Target, a bacterial UPF0033 domain-containing protein: MHDVTATLDITREVCPMTYVRTKLKLESLGSGAVLEVFLKGSEPLKNVPRSAREEGHEVLALEPRPDGTHRLLLRKQGR

Starting binder, a nanobody (VHH): EVQLLESGGGEVQPGGSLRLSCAASGFTLSSADMSWYRQAPGKQREWVSTIDSDGDTTYAESVKGRFTISRDNAKNTLYLQMSSLRAEDTAVYYCAALLIYFRGSSSYGFTLKKYWGQGTLVTVKP

Predicted starting complex, target first:
Amino acid sequence: MHDVTATLDITREVCPMTYVRTKLKLESLGSGAVLEVFLKGSEPLKNVPRSAREEGHEVLALEPRPDGTHRLLLRKQGR
Amino acid sequence: EVQLLESGGGEVQPGGSLRLSCAASGFTLSSADMSWYRQAPGKQREWVSTIDSDGDTTYAESVKGRFTISRDNAKNTLYLQMSSLRAEDTAVYYCAALLIYFRGSSSYGFTLKKYWGQGTLVTVKP
């Protein structure tokens, strides 16, 4: 559905590094870029999409995977 | 003091190649997300490519397959190898560093700061 610009795997990260790495990656991409994030655990699943929305980015998808992780798609909104 | 100094710009024919350099000082280049941006006359500055602190690279669609970002950590220098150049690649190219600063001992408090170089002009003659 969406062309992915970059992929970030934070399934082995713990807070706050899950949010830190996601924000760093989004800031290092161009406006309109689509970032695919793999994440695991209830804390990142709640906090990473919320923090992205608070920064003005769009959550395009959040899908569970068979291995217990989730696939999050974010679109970087411009400033 | 953080400084970024670009070089390597010049005039080139369509289909030609150039290698841009960005010498960094005041920080360890491999600890930052390093990017190239460009700005054509009358246009907004646009992102070109990034190499993150882990060494992963990403590219704008317009340059994918033609440009290669790299770094030399021993020289603290970022590079952009440009090939198959086109007239639309004419722009001032800027090096950028994105640094993270943590407040106190808690990693929940942090600030991102972007630093810019002076730019180097690339002109692709028609």

The site lay mainly on a helical stretch of the target, where nonpolar P16, M17, V20 and L24 were interspersed with R21, K23, K25, E27 and S28. Strand residue A6 and loop residues T5, C15, L29 and G30 completed it. Residues are numbered sequentially along each chain, without an antibody numbering scheme.

All structures and binding outcomes described here were computed; none was measured. Each variant was built on and compared with the working design, the best sequence up to that point. Initially this was the starting nanobody, which could not be placed on the target with confidence.

The first variant combined T58->D in CDR2 with F110->Y in CDR3, and predicted binding was weaker. Neither it nor the working design had a reliable binding geometry, so the loss could not be traced to a contact or assigned to one mutation.

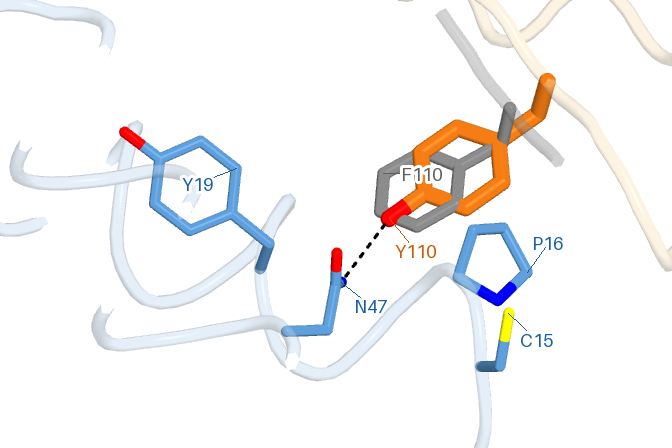
F110->Y near target C15, P16, Y19 and N47, with the earlier binder superposed on the variant's pose, the old side chain gray, the new one orange and target residues blue. Here and below, any dashes link polar atoms that lie close in one sampled model; some don't hold up in repeat predictions, and the text doesn't count them.

With D33->Y in CDR1, predicted affinity decreased. A small acidic side chain had become a bulky aromatic one, but placement was too uncertain to tell whether size or charge mattered.

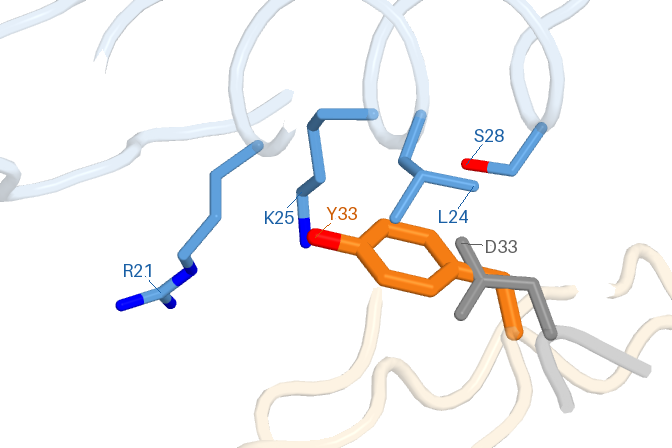
D33->Y beside target R21, L24, K25 and S28.

T50->Q in CDR2 made the modelled interaction weaker. Glutamine is longer and more flexible than threonine, although no dependable contacts were available to link that difference to the result.

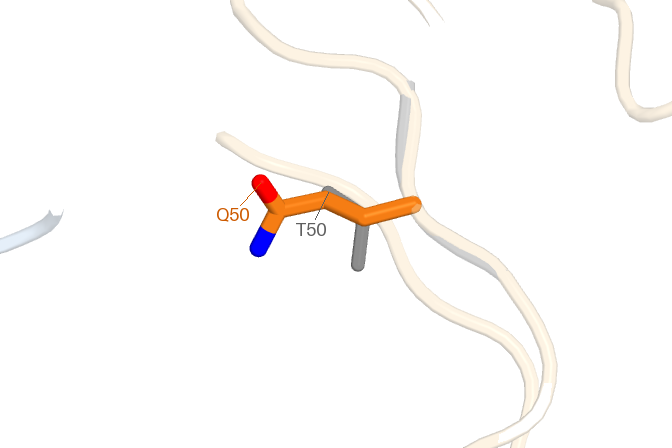
T50->Q, with the earlier binder superposed on the variant's pose and no target residue near enough to be drawn.

When F110->L was introduced in CDR3, the modelled interface deteriorated. The position stayed hydrophobic but lost its ring and some volume. How either side chain met the target remained unresolved.

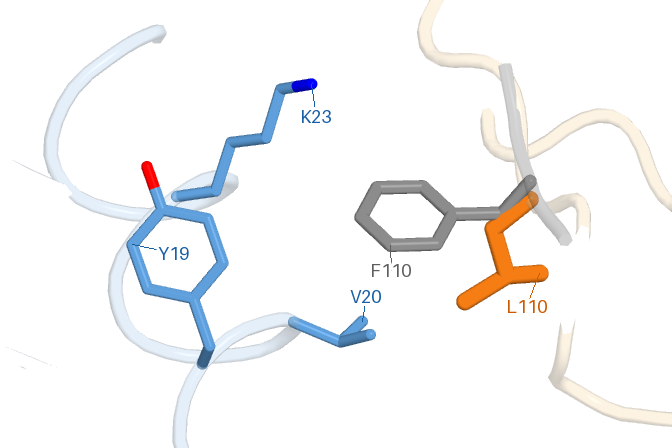
F110->L beside target Y19, V20 and K23.

The CDR3 mutation L112->H lowered predicted affinity. Replacing an aliphatic side chain with a polar ring may have cost hydrophobic packing, an inference from chemistry alone because neither complex was well defined.

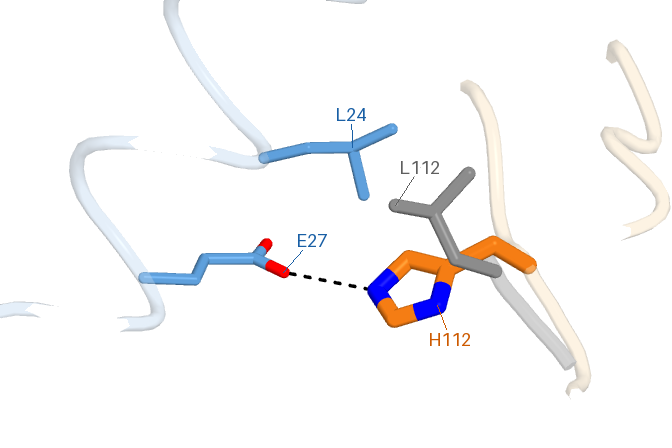
L112->H near target L24 and E27, with the earlier binder superposed on the variant's pose.

For F110->M in CDR3, predicted binding was weaker. No trustworthy pose emerged. However, two nonaromatic hydrophobic residues had now fared worse than phenylalanine, which suggested that the size or flat shape of a ring was useful here.

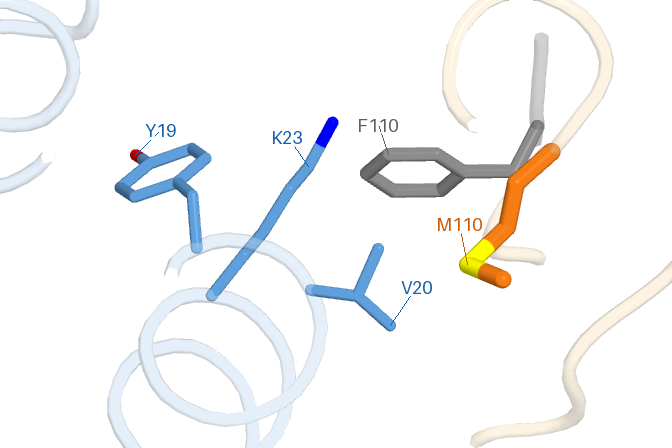
F110->M alongside target Y19, V20 and K23.

I100->F, also in CDR3, weakened the modelled interaction. The ring may have been too bulky for this position, but the binder's orientation was too uncertain to demonstrate crowding.

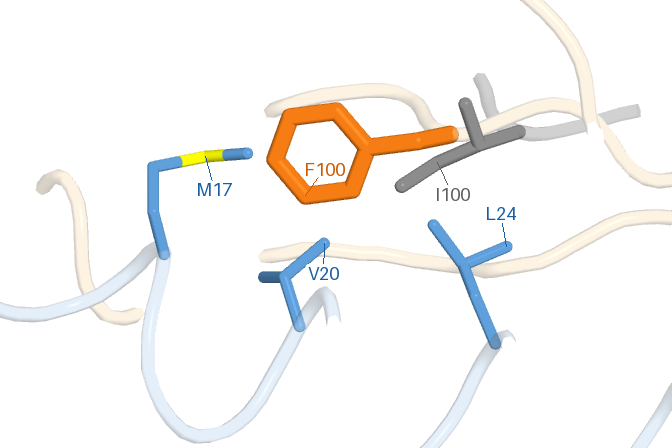
I100->F near target M17, V20 and L24.

With L112->I in CDR3, the modelled interface improved. The nanobody now adopted a confident pose, in which its I112 lay against target K23, L24 and E27. Although two of those residues are charged, the hydrocarbon stems of lysine and glutamate can join a neighboring leucine to form a nonpolar patch. Leucine and isoleucine are isomers, so the gain probably reflected shape, with branching nearer the backbone suiting either the patch or the conformation of the loop. This variant became the working design.

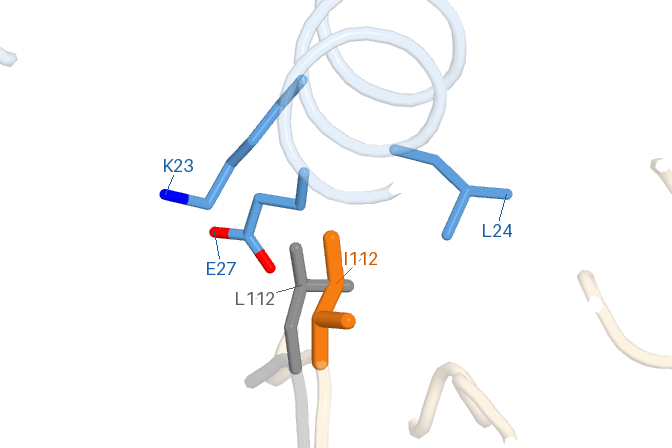
L112->I beside target K23, L24 and E27.

D33->L in CDR1 and L98->T in CDR3 were made together, and predicted affinity decreased sharply. In the working design, binder D33 touched target L24 and S28, while binder L98 rested against the same pair and target E27. The variant no longer had a well-defined pose. Both mutations changed the polarity of residues facing one stretch of helix, and either could have been responsible.

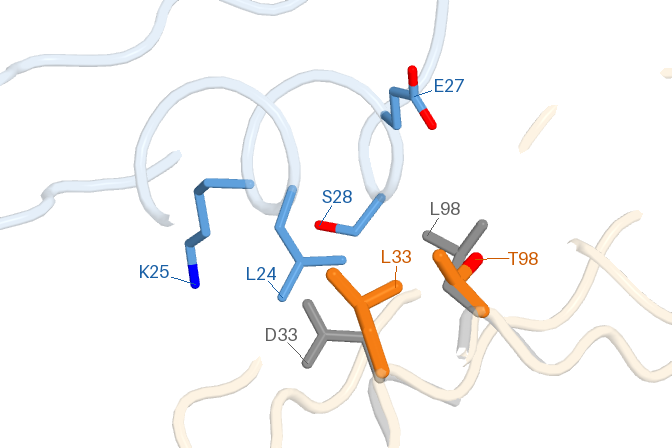
D33->L and L98->T near target L24, K25, E27 and S28, with the variant superposed on the earlier design's pose.

I112->Y in CDR3 gave much weaker predicted binding. The packing of isoleucine against target K23, L24 and E27 gave way to an uncertain placement of the whole binder. Together with the histidine result, this suggested that a ring bearing polar atoms was a poor substitute for a compact aliphatic group.

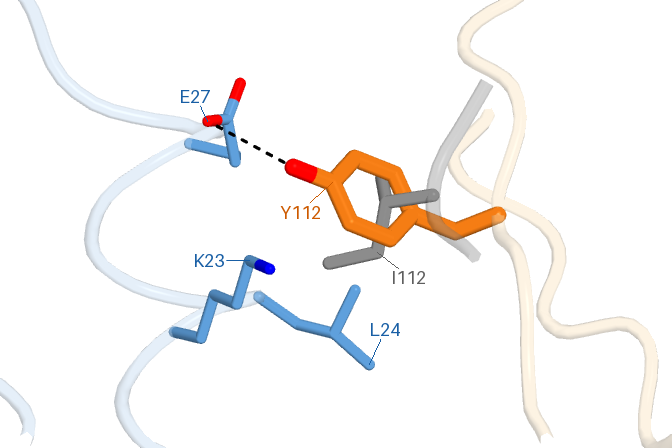
I112->Y alongside target K23, L24 and E27.

When T50->K in CDR2 was paired with F110->M in CDR3, the modelled interface deteriorated severely. Binder T50 had sat against target S28 and hydrogen-bonded to its backbone, and binder F110 had covered target Y19, V20 and K23. The variant could not be positioned reliably. A long lysine would be unlikely to reproduce threonine's close-range bond, and methionine had already been unfavorable alone, but their shares of this loss were not separated.

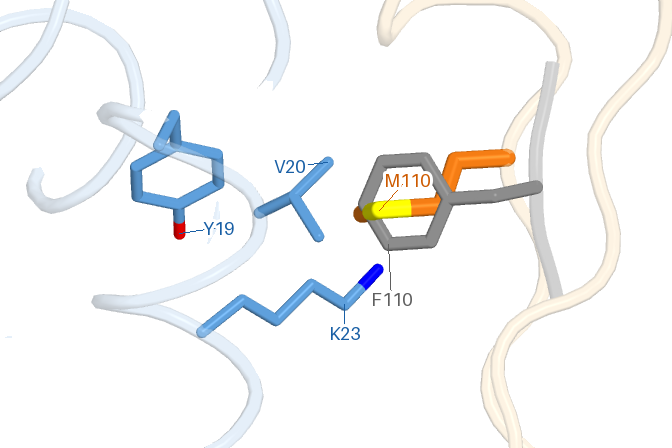
F110->M, one mutation of the pair, beside target Y19, V20 and K23.

The CDR3 pair F110->L and I112->K made the modelled interaction far weaker. The original side chains had together spanned target Y19, V20, K23, L24 and E27, whereas the variant had no dependable pose. Lysine could in principle pair with target E27, but no such benefit was apparent. Lost nonpolar packing at one or both positions was a plausible cause.

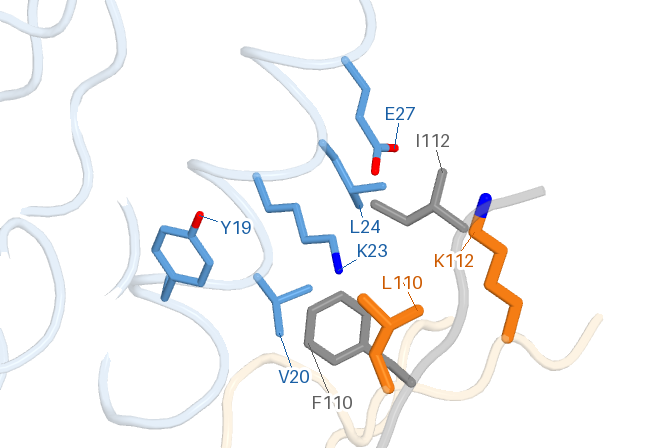
F110->L and I112->K near target Y19, V20, K23, L24 and E27.

After T58->E in CDR2, predicted affinity decreased greatly. Threonine had nestled against target A6 and L29, and with glutamate the binding geometry became uncertain. A long, charged side chain probably suited these nonpolar neighbors poorly, even with the positive charge of target K25 nearby.

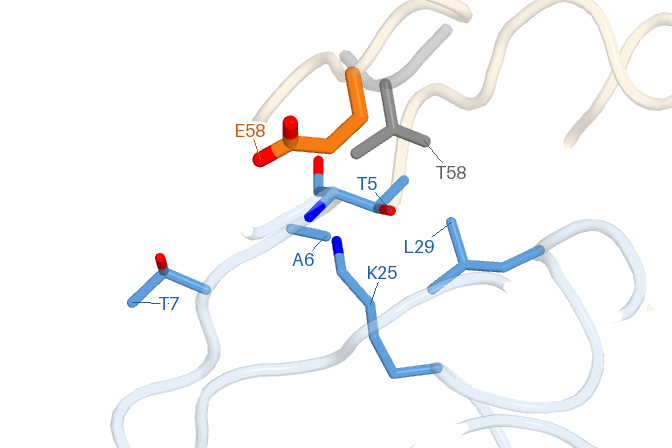
T58->E among target T5, A6, T7, K25 and L29.

S106->T in CDR3 left predicted binding essentially unchanged. Neither residue made a persistent contact with the target, so the added methyl group apparently had little to act on. The working design kept serine.

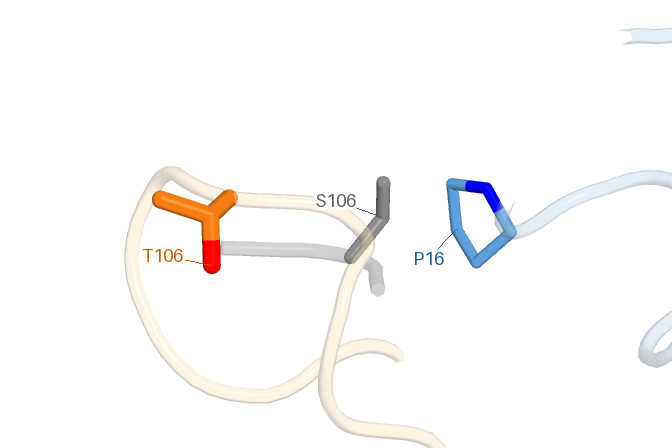
S106->T shown with target P16.

With T58->N in CDR2, predicted binding was much stronger. Asparagine preserved threonine's packing against target A6 and L29, and added hydrogen bonds to the backbone of target T5 and to target K25. Its amide reaches farther than the threonine hydroxyl and can both donate and accept hydrogen bonds. It probably engaged these polar partners without the cost of placing a charge beside nonpolar residues. The mutation joined L112->I in the working design.

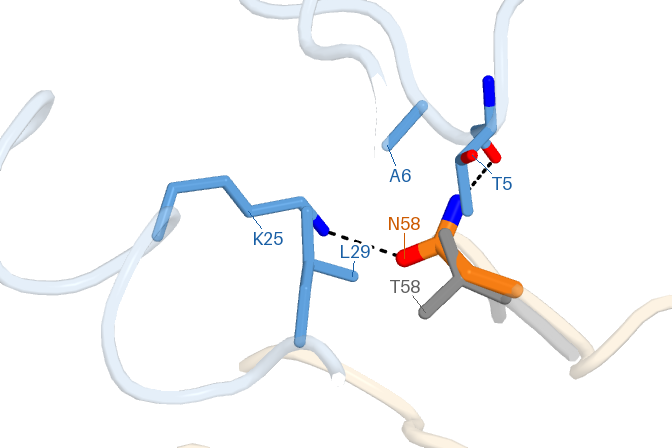
T58->N among target T5, A6, K25 and L29.

Combining N58->D in CDR2 with S107->P in CDR3 made the modelled interaction much weaker. Aspartate still touched target A6 and formed a salt bridge with target K25, but the bond to the target T5 backbone and the contact with target L29 were lost. Proline settled against target P16, which serine had only grazed. The contacts pointed toward position 58, where a carboxylate lacks the hydrogen-bond donor of an amide and is costlier to remove from water, although this variant alone could not establish the cause. A new salt bridge was evidently no guarantee of a better design.

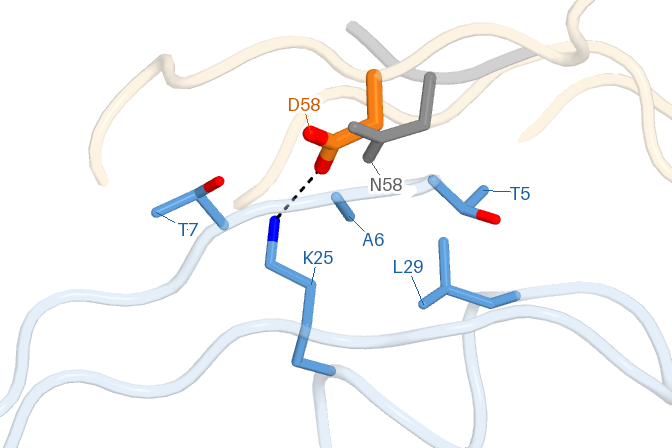
N58->D, one mutation of the pair, among target T5, A6, T7, K25 and L29.

I100->L and F110->Y were introduced together in CDR3, and predicted affinity increased. Binder L100 kept isoleucine's contact with target V20 and also reached target L24. Binder Y110 stayed on target V20 but gave up phenylalanine's contacts with target Y19 and K23. Wider coverage of the helix's nonpolar face by leucine may explain the gain, but neither mutation was tested alone. F110->Y had also appeared in the unfavorable first variant, with a different partner and background, so its own effect remained unknown. Both mutations were carried into the working design.

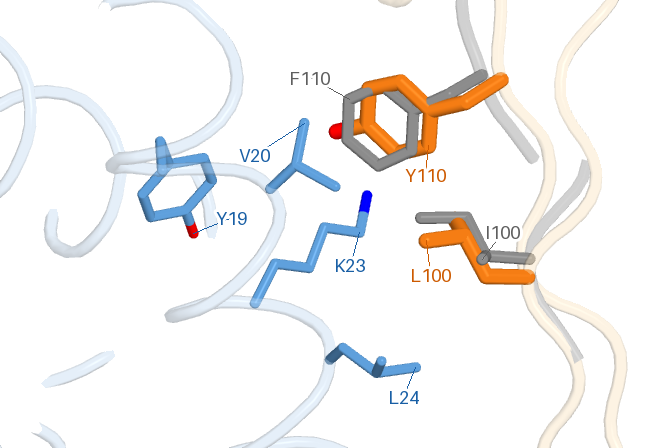
I100->L and F110->Y near target Y19, V20, K23 and L24.

For S107->P alone in CDR3, predicted affinity stayed about the same. Serine had brushed target P16, M17 and V20, whereas proline made firmer contact with P16 only, and the mutation was not retained. Its neutrality suggested that N58->D had caused the large loss when the two were combined, although the CDR3 background had since changed.

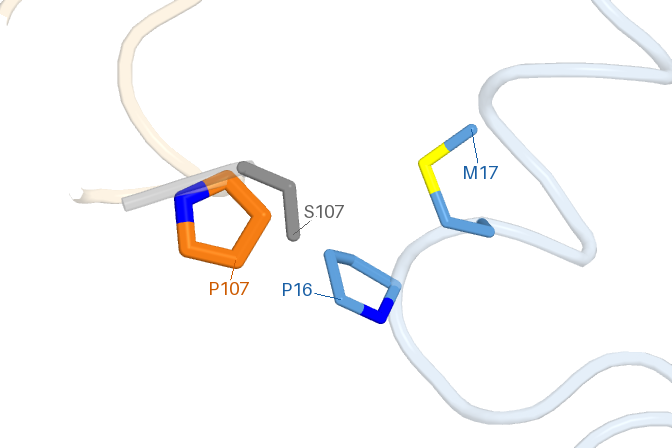
S107->P beside target P16 and M17.

The best design overall carried T58->N, I100->L, F110->Y and L112->I. Its interface was modelled with confidence, and its predicted binding was far stronger than that of the starting nanobody.

Final binder: EVQLLESGGGEVQPGGSLRLSCAASGFTLSSADMSWYRQAPGKQREWVSTIDSDGDTNYAESVKGRFTISRDNAKNTLYLQMSSLRAEDTAVYYCAALLLYFRGSSSYGYTIKKYWGQGTLVTVKP

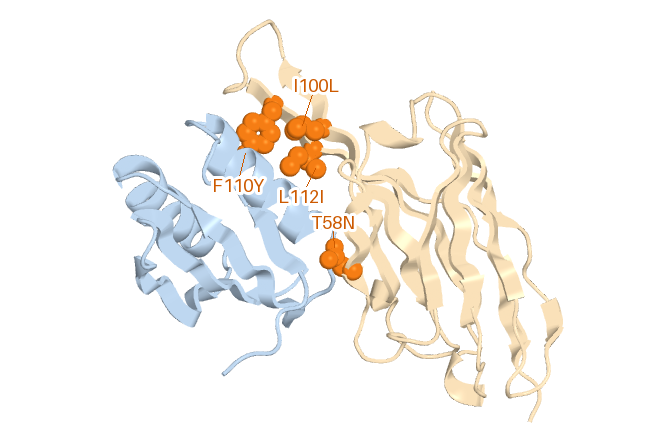
The final complex, with the target pale blue, the binder pale orange and side chains that differ from the starting nanobody shown as orange spheres.

Overall, the predictions favored a binder that laid hydrophobic CDR3 side chains along the target helix. Binder L98 met target L24, E27 and S28, binder L100 bridged target V20 and L24, and binder I112 fitted against target K23, L24 and E27. Isoleucine was the best residue tried at position 112, and position 100 appeared to prefer an aliphatic side chain. Aromatic binder residues covered the rest of this surface, with Y110 on target V20, F102 on target M17, and Y108 on target C15 and P16. F102 and Y108 were never varied, so their roles rested on the modelled structure alone.

Beside this packing, the predictions favored short polar side chains in CDR2, above all a neutral asparagine at position 58 bonding to target K25 and the target T5 backbone. Binder T50 and framework W47 hydrogen-bonded to the backbone of target S28, and the tryptophan also lay against target T5, L29 and G30. Binder D52 and D54, untested like W47, formed salt bridges with target K25 and R21, respectively, while D33 in CDR1 sat against target L24 and S28.

The predictions disfavored acidic residues at binder position 58, histidine or tyrosine at 112, phenylalanine at 100, leucine or methionine at 110, tyrosine at 33 and glutamine at 50. Lysine at 50 or 112, leucine at 33 and threonine at 98 occurred only in unfavorable pairs, so the case against each was less certain. Positions 106 and 107 tolerated the substitutions tried but offered no predicted gain.